Binder design against a bacterial HNH endonuclease motif protein

A tryptophan in a loop near the N terminus is the most distinctive residue of this site on the target, a bacterial HNH endonuclease signature motif containing protein. The rest of the site spans a short strand, other loops and helices. The binder is a helical minibinder of 82 residues.

Target sequence: MSNAWKIPKEIERLVLERDKSCVYCGCEFSTIERAKKKSWEHIINDIRITTLDNIALCCIGCNASKGSKDLVTWFYSDNAIKRGVSINTISDIVKSQLTK

Starting binder: DKLYNLFGFMFKMLFQFDDPEDFRAIAKETLEDEELSPEERAAWEVGLKVAPKIEGKTEDEVYEELEAEFEEMMRELEEAAQ

Predicted structure:
Amino acid sequence: MSNAWKIPKEIERLVLERDKSCVYCGCEFSTIERAKKKSWEHIINDIRITTLDNIALCCIGCNASKGSKDLVTWFYSDNAIKRGVSINTISDIVKSQLTK
Amino acid sequence: DKLYNLFGFMFKMLFQFDDPEDFRAIAKETLEDEELSPEERAAWEVGLKVAPKIEGKTEDEVYEELEAEFEEMMRELEEAAQ
């Protein structure tokens, strides 16, 4: 997985260790099912923010669904709800971003 | 900056896939979304136009050619935001 906007390698390592499932919907990552393949996520949608609390792993489906929307707007949207995203599925790093 | 964030998101998505057909499939599914704003729709449509132009290139190669492709993408996004 290449990184043109230079997520620091230390951050990549830490995030791969921290995030074992989609930080949004909680799904197990798949190498076969396209929408469940893992992808790099910027929780605040600004590719310049490459900190440990902004970089995460989510499934492609959630990444595309959220798009360039801010987290709060997307979290409460019908699209996120239809994907099963809720306070019960999101990881701790996402919860912390929602309360800011 | 809304346009910068759209650009950054689309650039990120173009390089998330090992198989360019996966990008195209996800883009087409996303474009069927009724909640998609005109700006987001334009960004995905621009991504579909750009994807074949960068196919087979490394991120470093695209980064070297970055200015021309980014300028085209930004121009099309600005037009869609009007």

All structures and changes in binding described here are predictions, not measurements. Each variant is built on the best design so far, called the template, and compared with it. Mutations are always in the binder.

Variant 1. Glu40→Phe replaces a helix 3 residue that lies against the target's Lys69 and forms a salt bridge with it. The mutation sends predicted binding far below that of the template. The ring rests on the target's Ser68 and Lys69 but cannot pair with a charge, and the binder's Phe9 loses contact with target Asn63. Added packing apparently does not pay for the lost salt bridge.

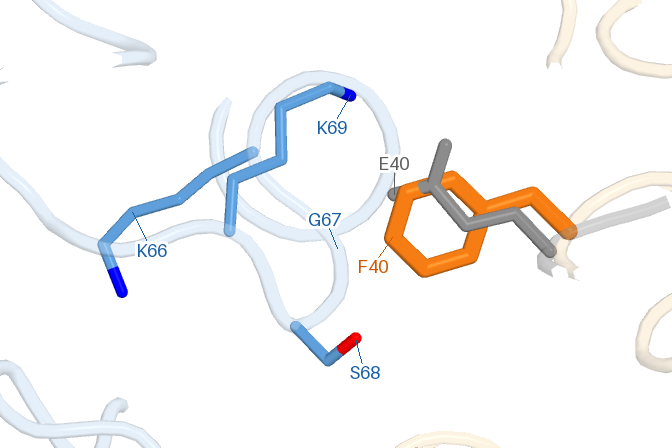
Glu40→Phe beside target Ser68 and Lys69, with the old side chain gray, the new one orange and target residues blue. Throughout, dashed lines are the polar contacts of just the one model drawn; the discussion ignores those that don't recur across predictions.

Variant 2. Tyr4→Trp/Phe9→Ile/Lys12→Tyr/Met13→Tyr alters helix 1. On the target, Tyr4 touches Ile47 and Arg48, Phe9 touches Asn63 and Gly67, Lys12 pairs with Glu41, and Met13 meets Asn63. Predicted binding places this variant far below the template. No reliable bound arrangement emerges, so there are no new contacts to interpret and no single mutation can be blamed.

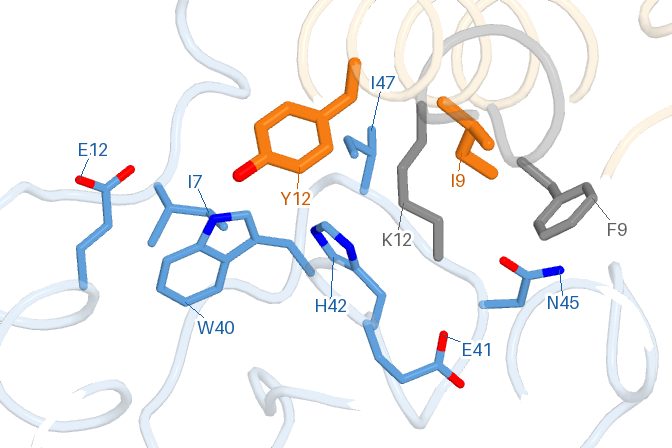
Lys12→Tyr and Phe9→Ile, with target residues including Trp40, Glu41, His42 and Ile47.

Variant 3. Met13→Lys/Phe17→Leu changes a helix 1 residue on the target's Asn63 and a loop residue on its Ile60. Introduce the pair and the prediction is a decline in binding. Lys13 hydrogen-bonds to Asn63 and Leu17 still meets Ile60, but the salt bridge from binder Lys12 to target Glu41 disappears. Hydrogen bonding to the target's Asn79 passes from the binder's Asp33 to its Glu34. The patch around Ile60 may prefer more nonpolar bulk than this pair offers.

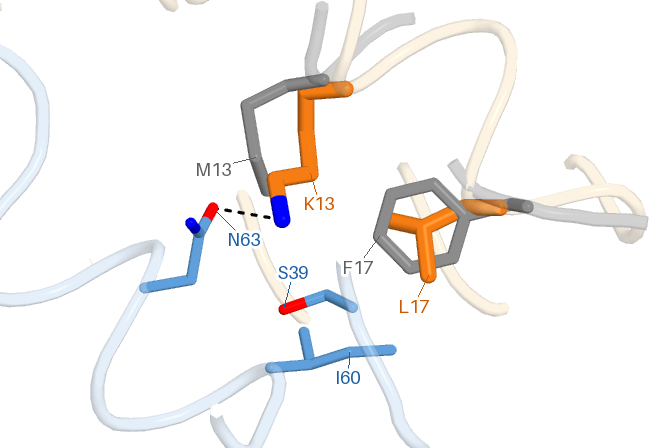
Met13→Lys and Phe17→Leu near target Ser39, Ile60 and Asn63.

Variant 4. Glu35→Tyr/Glu40→Leu removes a loop carboxylate close to the target's like-charged Asp78, along with the partner of its Lys69. In this model, the mutations appear to leave the binder worse at binding the target. Tyr35 finds no lasting contact, and Leu40 only grazes the target's Ser68 and Lys69. Any relief of repulsion is probably outweighed by the missing salt bridge.

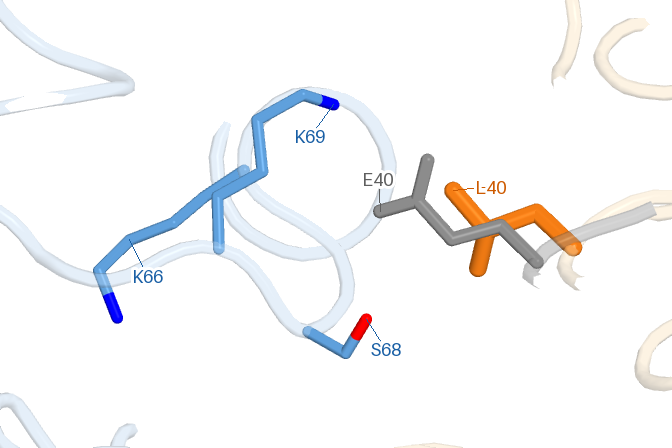
Glu40→Leu near target Lys66, Ser68 and Lys69.

Variant 5. Lys12→Phe/Phe15→Leu changes the helix 1 lysine paired with the target's Glu41 and a ring that only brushes its Ser2. The variant's predicted grip on the target tightens, and it becomes the template. Phe12 lies against the target's Trp40, His42 and Ile47, while Leu15 lightly touches its Trp5. Elsewhere, binder Tyr63 reaches that same tryptophan and binder Asp1 pairs with target Arg48. Covering aromatic and aliphatic surface plausibly repays the surrendered salt bridge, although the two mutations are not tested separately.

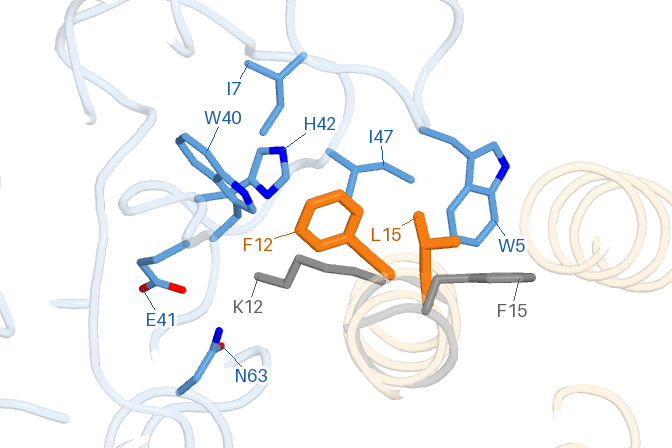
Lys12→Phe and Phe15→Leu among target Trp5, Trp40, Glu41, His42 and Ile47.

Variant 6. Asp33→Glu/Glu40→Asp lengthens a helix 2 acid at the fringe of the target's Asn79 and shortens the one paired with its Lys69. Predicted binding stays about flat, and the template is unchanged. Glu33 has no stable partner, but Asp40 keeps the salt bridge and adds a hydrogen bond to target Ser68. Charge seems to matter more than length at position 40.

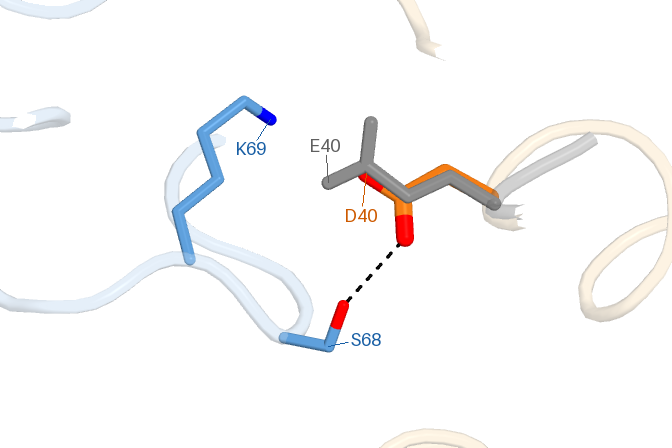
Glu40→Asp beside target Ser68 and Lys69.

Variant 7. Phe9→Met/Phe12→Asp/Glu34→Asp/Phe70→Val touches several parts of the interface. On the target, Phe9 covers Asn63, Gly67 and Ser68, and Phe12 covers Trp40, His42 and Ile47. Loop residue Glu34 bonds to the target's Ser65, Asn79 and Arg83, while Phe70 in helix 4 meets its Trp5 and Ile47. The prediction puts the variant far below the template. Met9 no longer reaches Asn63, Asp12 offers only a hydrogen bond to His42, and Asp34 and Val70 lose steady contact. Stripped aromatic packing and a broken polar network could both contribute.

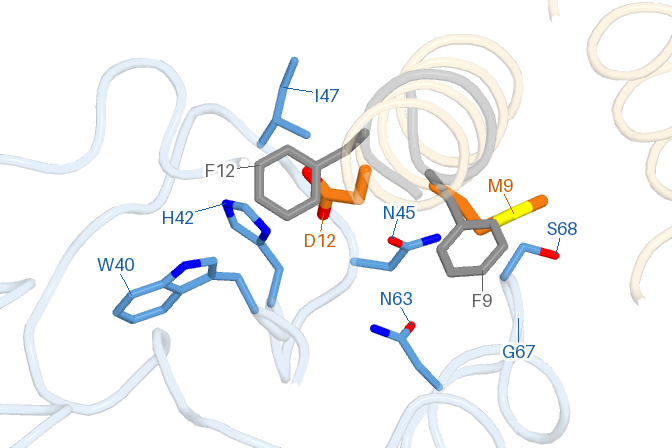
Phe9→Met and Phe12→Asp, with target residues including Trp40, His42, Asn63 and Gly67.

Variant 8. Phe9→Asn/Gln16→Trp replaces the ring over the target's Asn63, Gly67 and Ser68, and a helix 1 glutamine that touches its Ser39 and Trp40 and hydrogen-bonds to the Trp40 backbone. What follows is a steep decline in predicted binding. The model finds no dependable placement for the binder. Losing the ring, or crowding the target's strand with an indole, might be responsible.

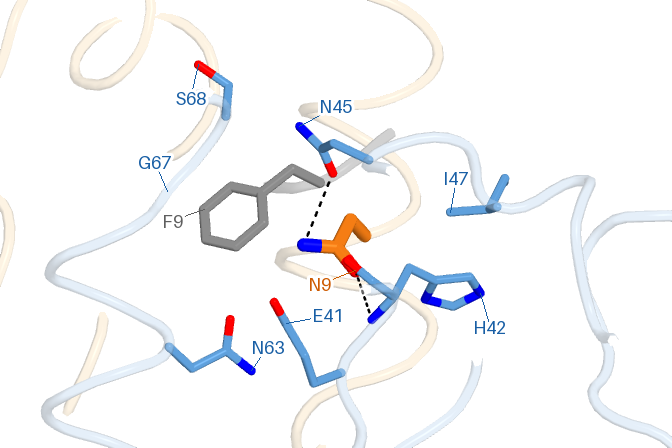
Phe9→Asn, with target residues including Asn63, Gly67 and Ser68.

Variant 9. Glu40→Arg reverses the charge of the residue paired with the target's Lys69. In the model, this leaves the binder much worse at binding. Arg40 hydrogen-bonds to target Ser68 and still lies along Lys69, but now sets one positive charge beside another. Together with the Phe and Asp variants, this suggests that the position needs an acid.

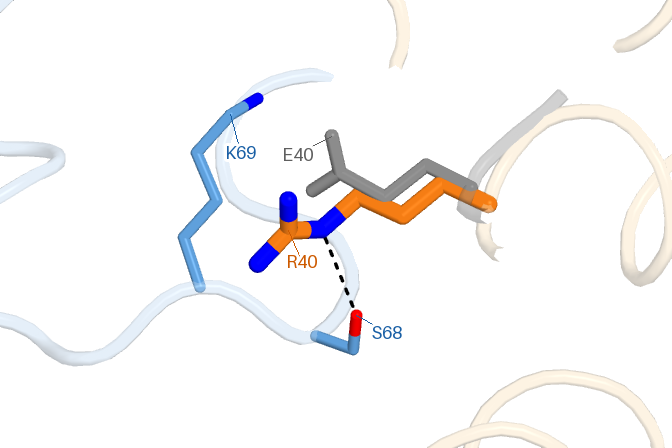
Glu40→Arg beside target Ser68 and Lys69.

Variant 10. Asn5→Trp/Phe12→Glu/Glu34→Pro/Glu40→Ser replaces a helix 1 asparagine hydrogen-bonded to the target's Asn45, the ring on its Trp40, His42 and Ile47, and the acids paired with its Arg83 and Lys69. The modelled grip loosens greatly. The binder shifts, with its new Trp5 spreading over the target's Trp5, Asn45, Ile47, Gly67 and Ser68, and Glu12 turning to the target's N-terminal loop. Pro34 has no steady contact, and Ser40 bonds only to Ser68. The new contacts probably cannot replace so many anchors.

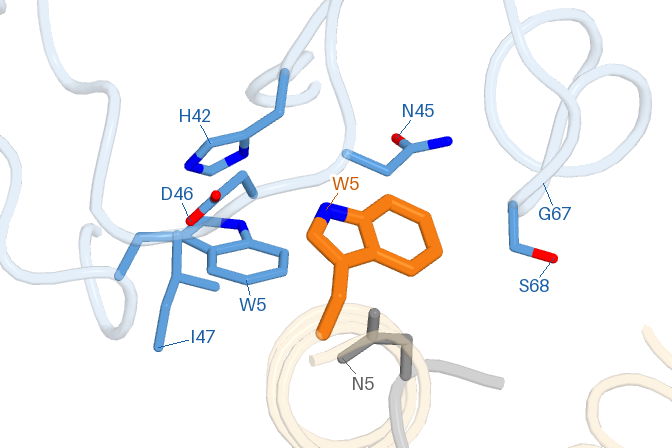
Asn5→Trp, with the old binder laid onto the new pose, near target Trp5, Asn45, Ile47, Gly67 and Ser68.

Variant 11. Met73→Lys changes a helix 4 residue with no consistent target contact. Predicted binding goes up, and this variant becomes the template. Lys73 makes no steady contact either. Elsewhere, the binder's Leu6, Phe12 and Glu59 gain packing on the target's Ser68, Ile7 and Trp5 respectively, while other packing is lost, including that of Phe9 on target Asn63. The contacts do not clearly explain the gain, which may be indirect.

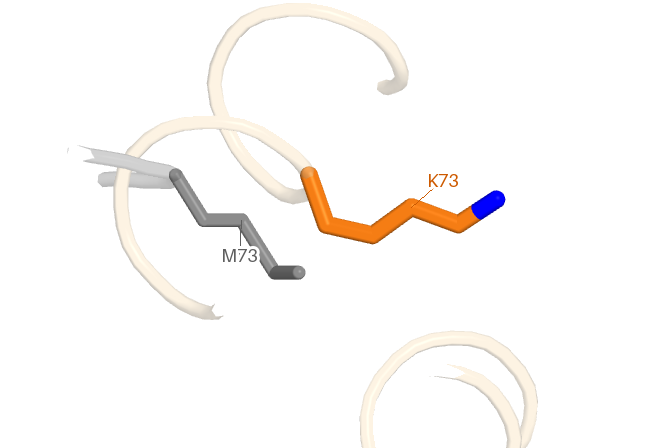
Met73→Lys, with the old binder laid onto the new pose and no target residue near enough to draw.

Variant 12. Phe9→Trp/Arg24→Gln enlarges the ring on the target's Gly67 and Ser68 and changes a helix 2 residue with no steady partner. The prediction places the variant about level with the template, which stays. Trp9 remains on Gly67 and hydrogen-bonds to target Asn63, including its backbone, while Gln24 stays out of contact. An indole seems to be accommodated, with no clear net benefit in this pairing.

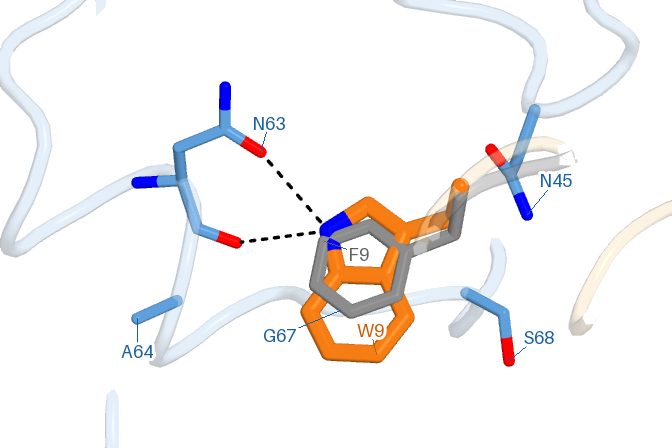
Phe9→Trp near target Asn63, Ala64, Gly67 and Ser68.

Variant 13. Phe9→Trp/Phe11→Leu/Met13→Phe/Ala68→Lys changes helix 1 residues lying on the target's Gly67 and Ser68, its Trp5, and its Asn63 and Ala64 respectively, plus a helix 4 alanine without steady contact. These mutations bring an improvement in predicted binding, and all are carried into the new template. Trp9 keeps its packing and hydrogen-bonds to Asn63, Leu11 stays on Trp5, and Phe13 extends its reach to target Ile60. Lys68 finds no partner. Since Trp9 brings no gain in variant 12, the broader coverage by Phe13 is a plausible contributor, though it is not isolated.

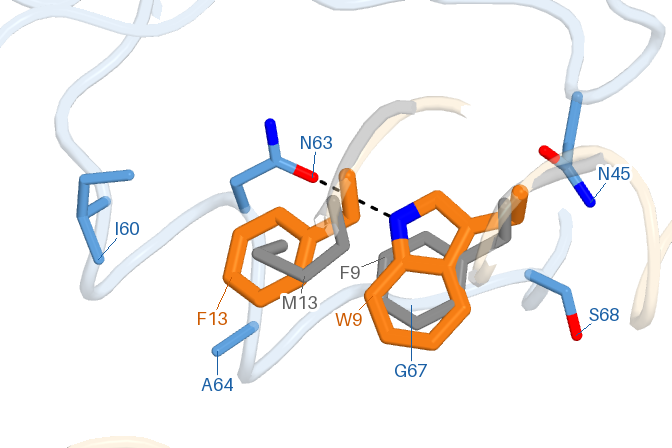
Phe9→Trp and Met13→Phe, with target residues including Ile60, Asn63, Ala64 and Gly67.

Variant 14. Asn5→Asp/Glu35→Asp changes residues whose backbones hydrogen-bond to the target's Asn45 and Asn79 respectively; the Asn5 side chain also bonds to the Asn45 backbone. In this model the binder appears no better or worse at binding, so the template stays. Both bonds from the binder's backbone survive, which may explain the tolerance. Asp5 loses the side-chain bond, and Asp35 sits near the target's like-charged Asp78.

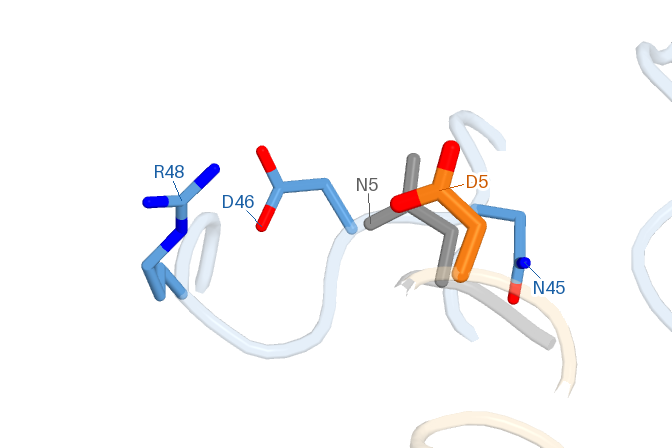
Asn5→Asp near target Asn45, Asp46 and Arg48.

Variant 15. Asn5→Asp/Gly8→Ile/Leu15→Tyr/Glu59→Met changes the partner of the target's Asn45, a helix 1 glycine just within reach of its Ile47, and residues resting on its Trp5. Glu59, in helix 4, also hydrogen-bonds to target Asn3 and Trp5. The predicted grip loosens. Asp5 keeps its backbone bond and Ile8 packs against Ile47, but Tyr15 and Met59 meet target Ala4 in place of Trp5. As Asp5 is tolerated in variant 14, reduced contact with the tryptophan is a likely cost, though added bulk at position 8 could also matter.

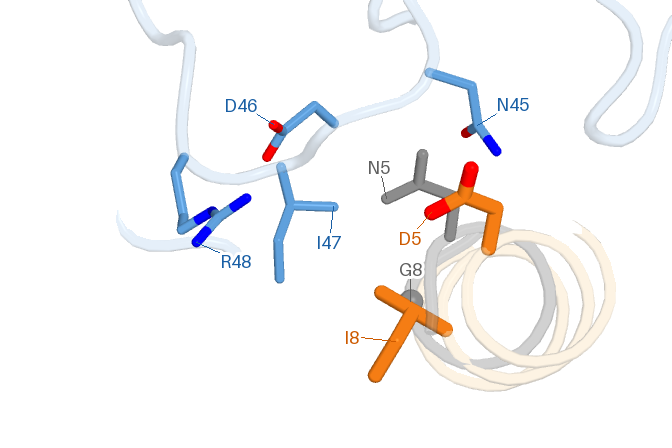
Asn5→Asp and Gly8→Ile near target Asn45, Asp46, Ile47 and Arg48.

Variant 16. Trp9→Leu removes the indole that hydrogen-bonds to the target's Asn63 and lies over its Gly67 and Ser68. Predicted binding drops sharply. The binder shifts, Leu9 moves to the target's Asn45 and Ile47, and the binder's Phe12 and Phe13 lose target Trp5 and Ile60 respectively. Because Phe also serves at position 9, the need is probably for a flat ring, which can lie close over a glycine, more than for the hydrogen bond.

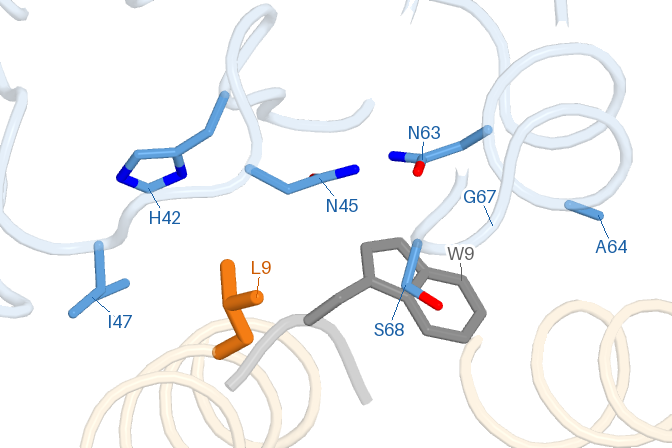
Trp9→Leu, with target residues including Asn45, Ile47, Asn63, Gly67 and Ser68.

Variant 17. Asn5→Phe/Leu11→Met/Leu15→Val/Asp18→Ser changes the partner of the target's Asn45, the leucines on its Trp5, and a loop residue that skims its Met1. The model places the variant below the template in binding. Phe5 keeps the backbone bond and leans on target Asp46, Met11 stays on Trp5, Val15 scarcely reaches it, and Ser18 loses contact. Binder Tyr4 also leaves target Arg48. Thinner packing on the tryptophan may contribute, but the effects cannot be separated.

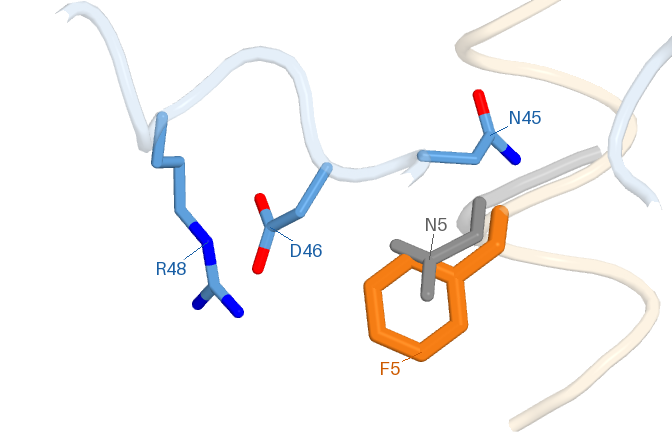
Asn5→Phe near target Asn45, Asp46 and Arg48.

The best design is variant 13, which carries Phe9→Trp/Phe11→Leu/Lys12→Phe/Met13→Phe/Phe15→Leu/Ala68→Lys/Met73→Lys. It is predicted to bind far better than the starting design, with a confidently modelled interface.

Final binder: DKLYNLFGWMLFFLLQFDDPEDFRAIAKETLEDEELSPEERAAWEVGLKVAPKIEGKTEDEVYEELEKEFEEKMRELEEAAQ

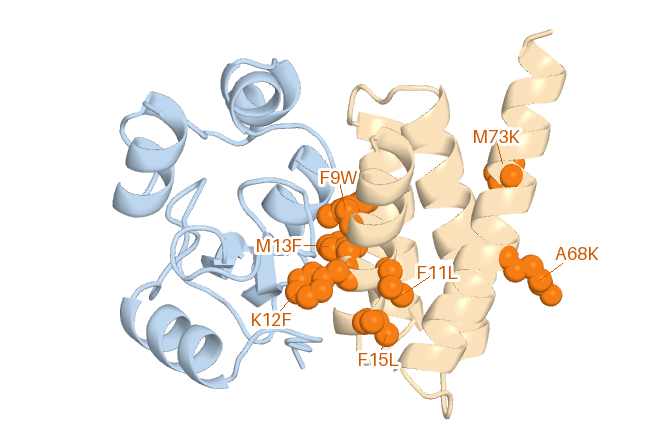
The whole final complex, with the target pale blue, the binder pale orange and side chains that differ from the start shown as orange spheres.

For this target, the predictions favor an aromatic face on binder helix 1. Position 9 needs a ring, Phe or Trp, over the target's Gly67 and Ser68. The best design also has Phe12 against the target's Trp5, Ile7, Trp40 and His42, and Phe13 across its Ile60, Asn63 and Ala64. The binder's Leu11, Leu15, Glu59 and Tyr63 surround target Trp5. Support for these last choices comes from combined mutations and modelled contacts, so it is less direct.

Around that core, the predictions clearly favor an acid at position 40, facing target Lys69. They also support keeping binder Glu34 for the target's Ser65, Asn79 and Arg83, and Gln16 for its Trp40 backbone, although neither is changed alone. Away from the interface, they favor Lys at 73. The changes to avoid are a hydrophobic or positive residue at 40 and a nonaromatic one at 9, and, less certainly, an acid at 12 or anything that thins the packing on the target's Trp5.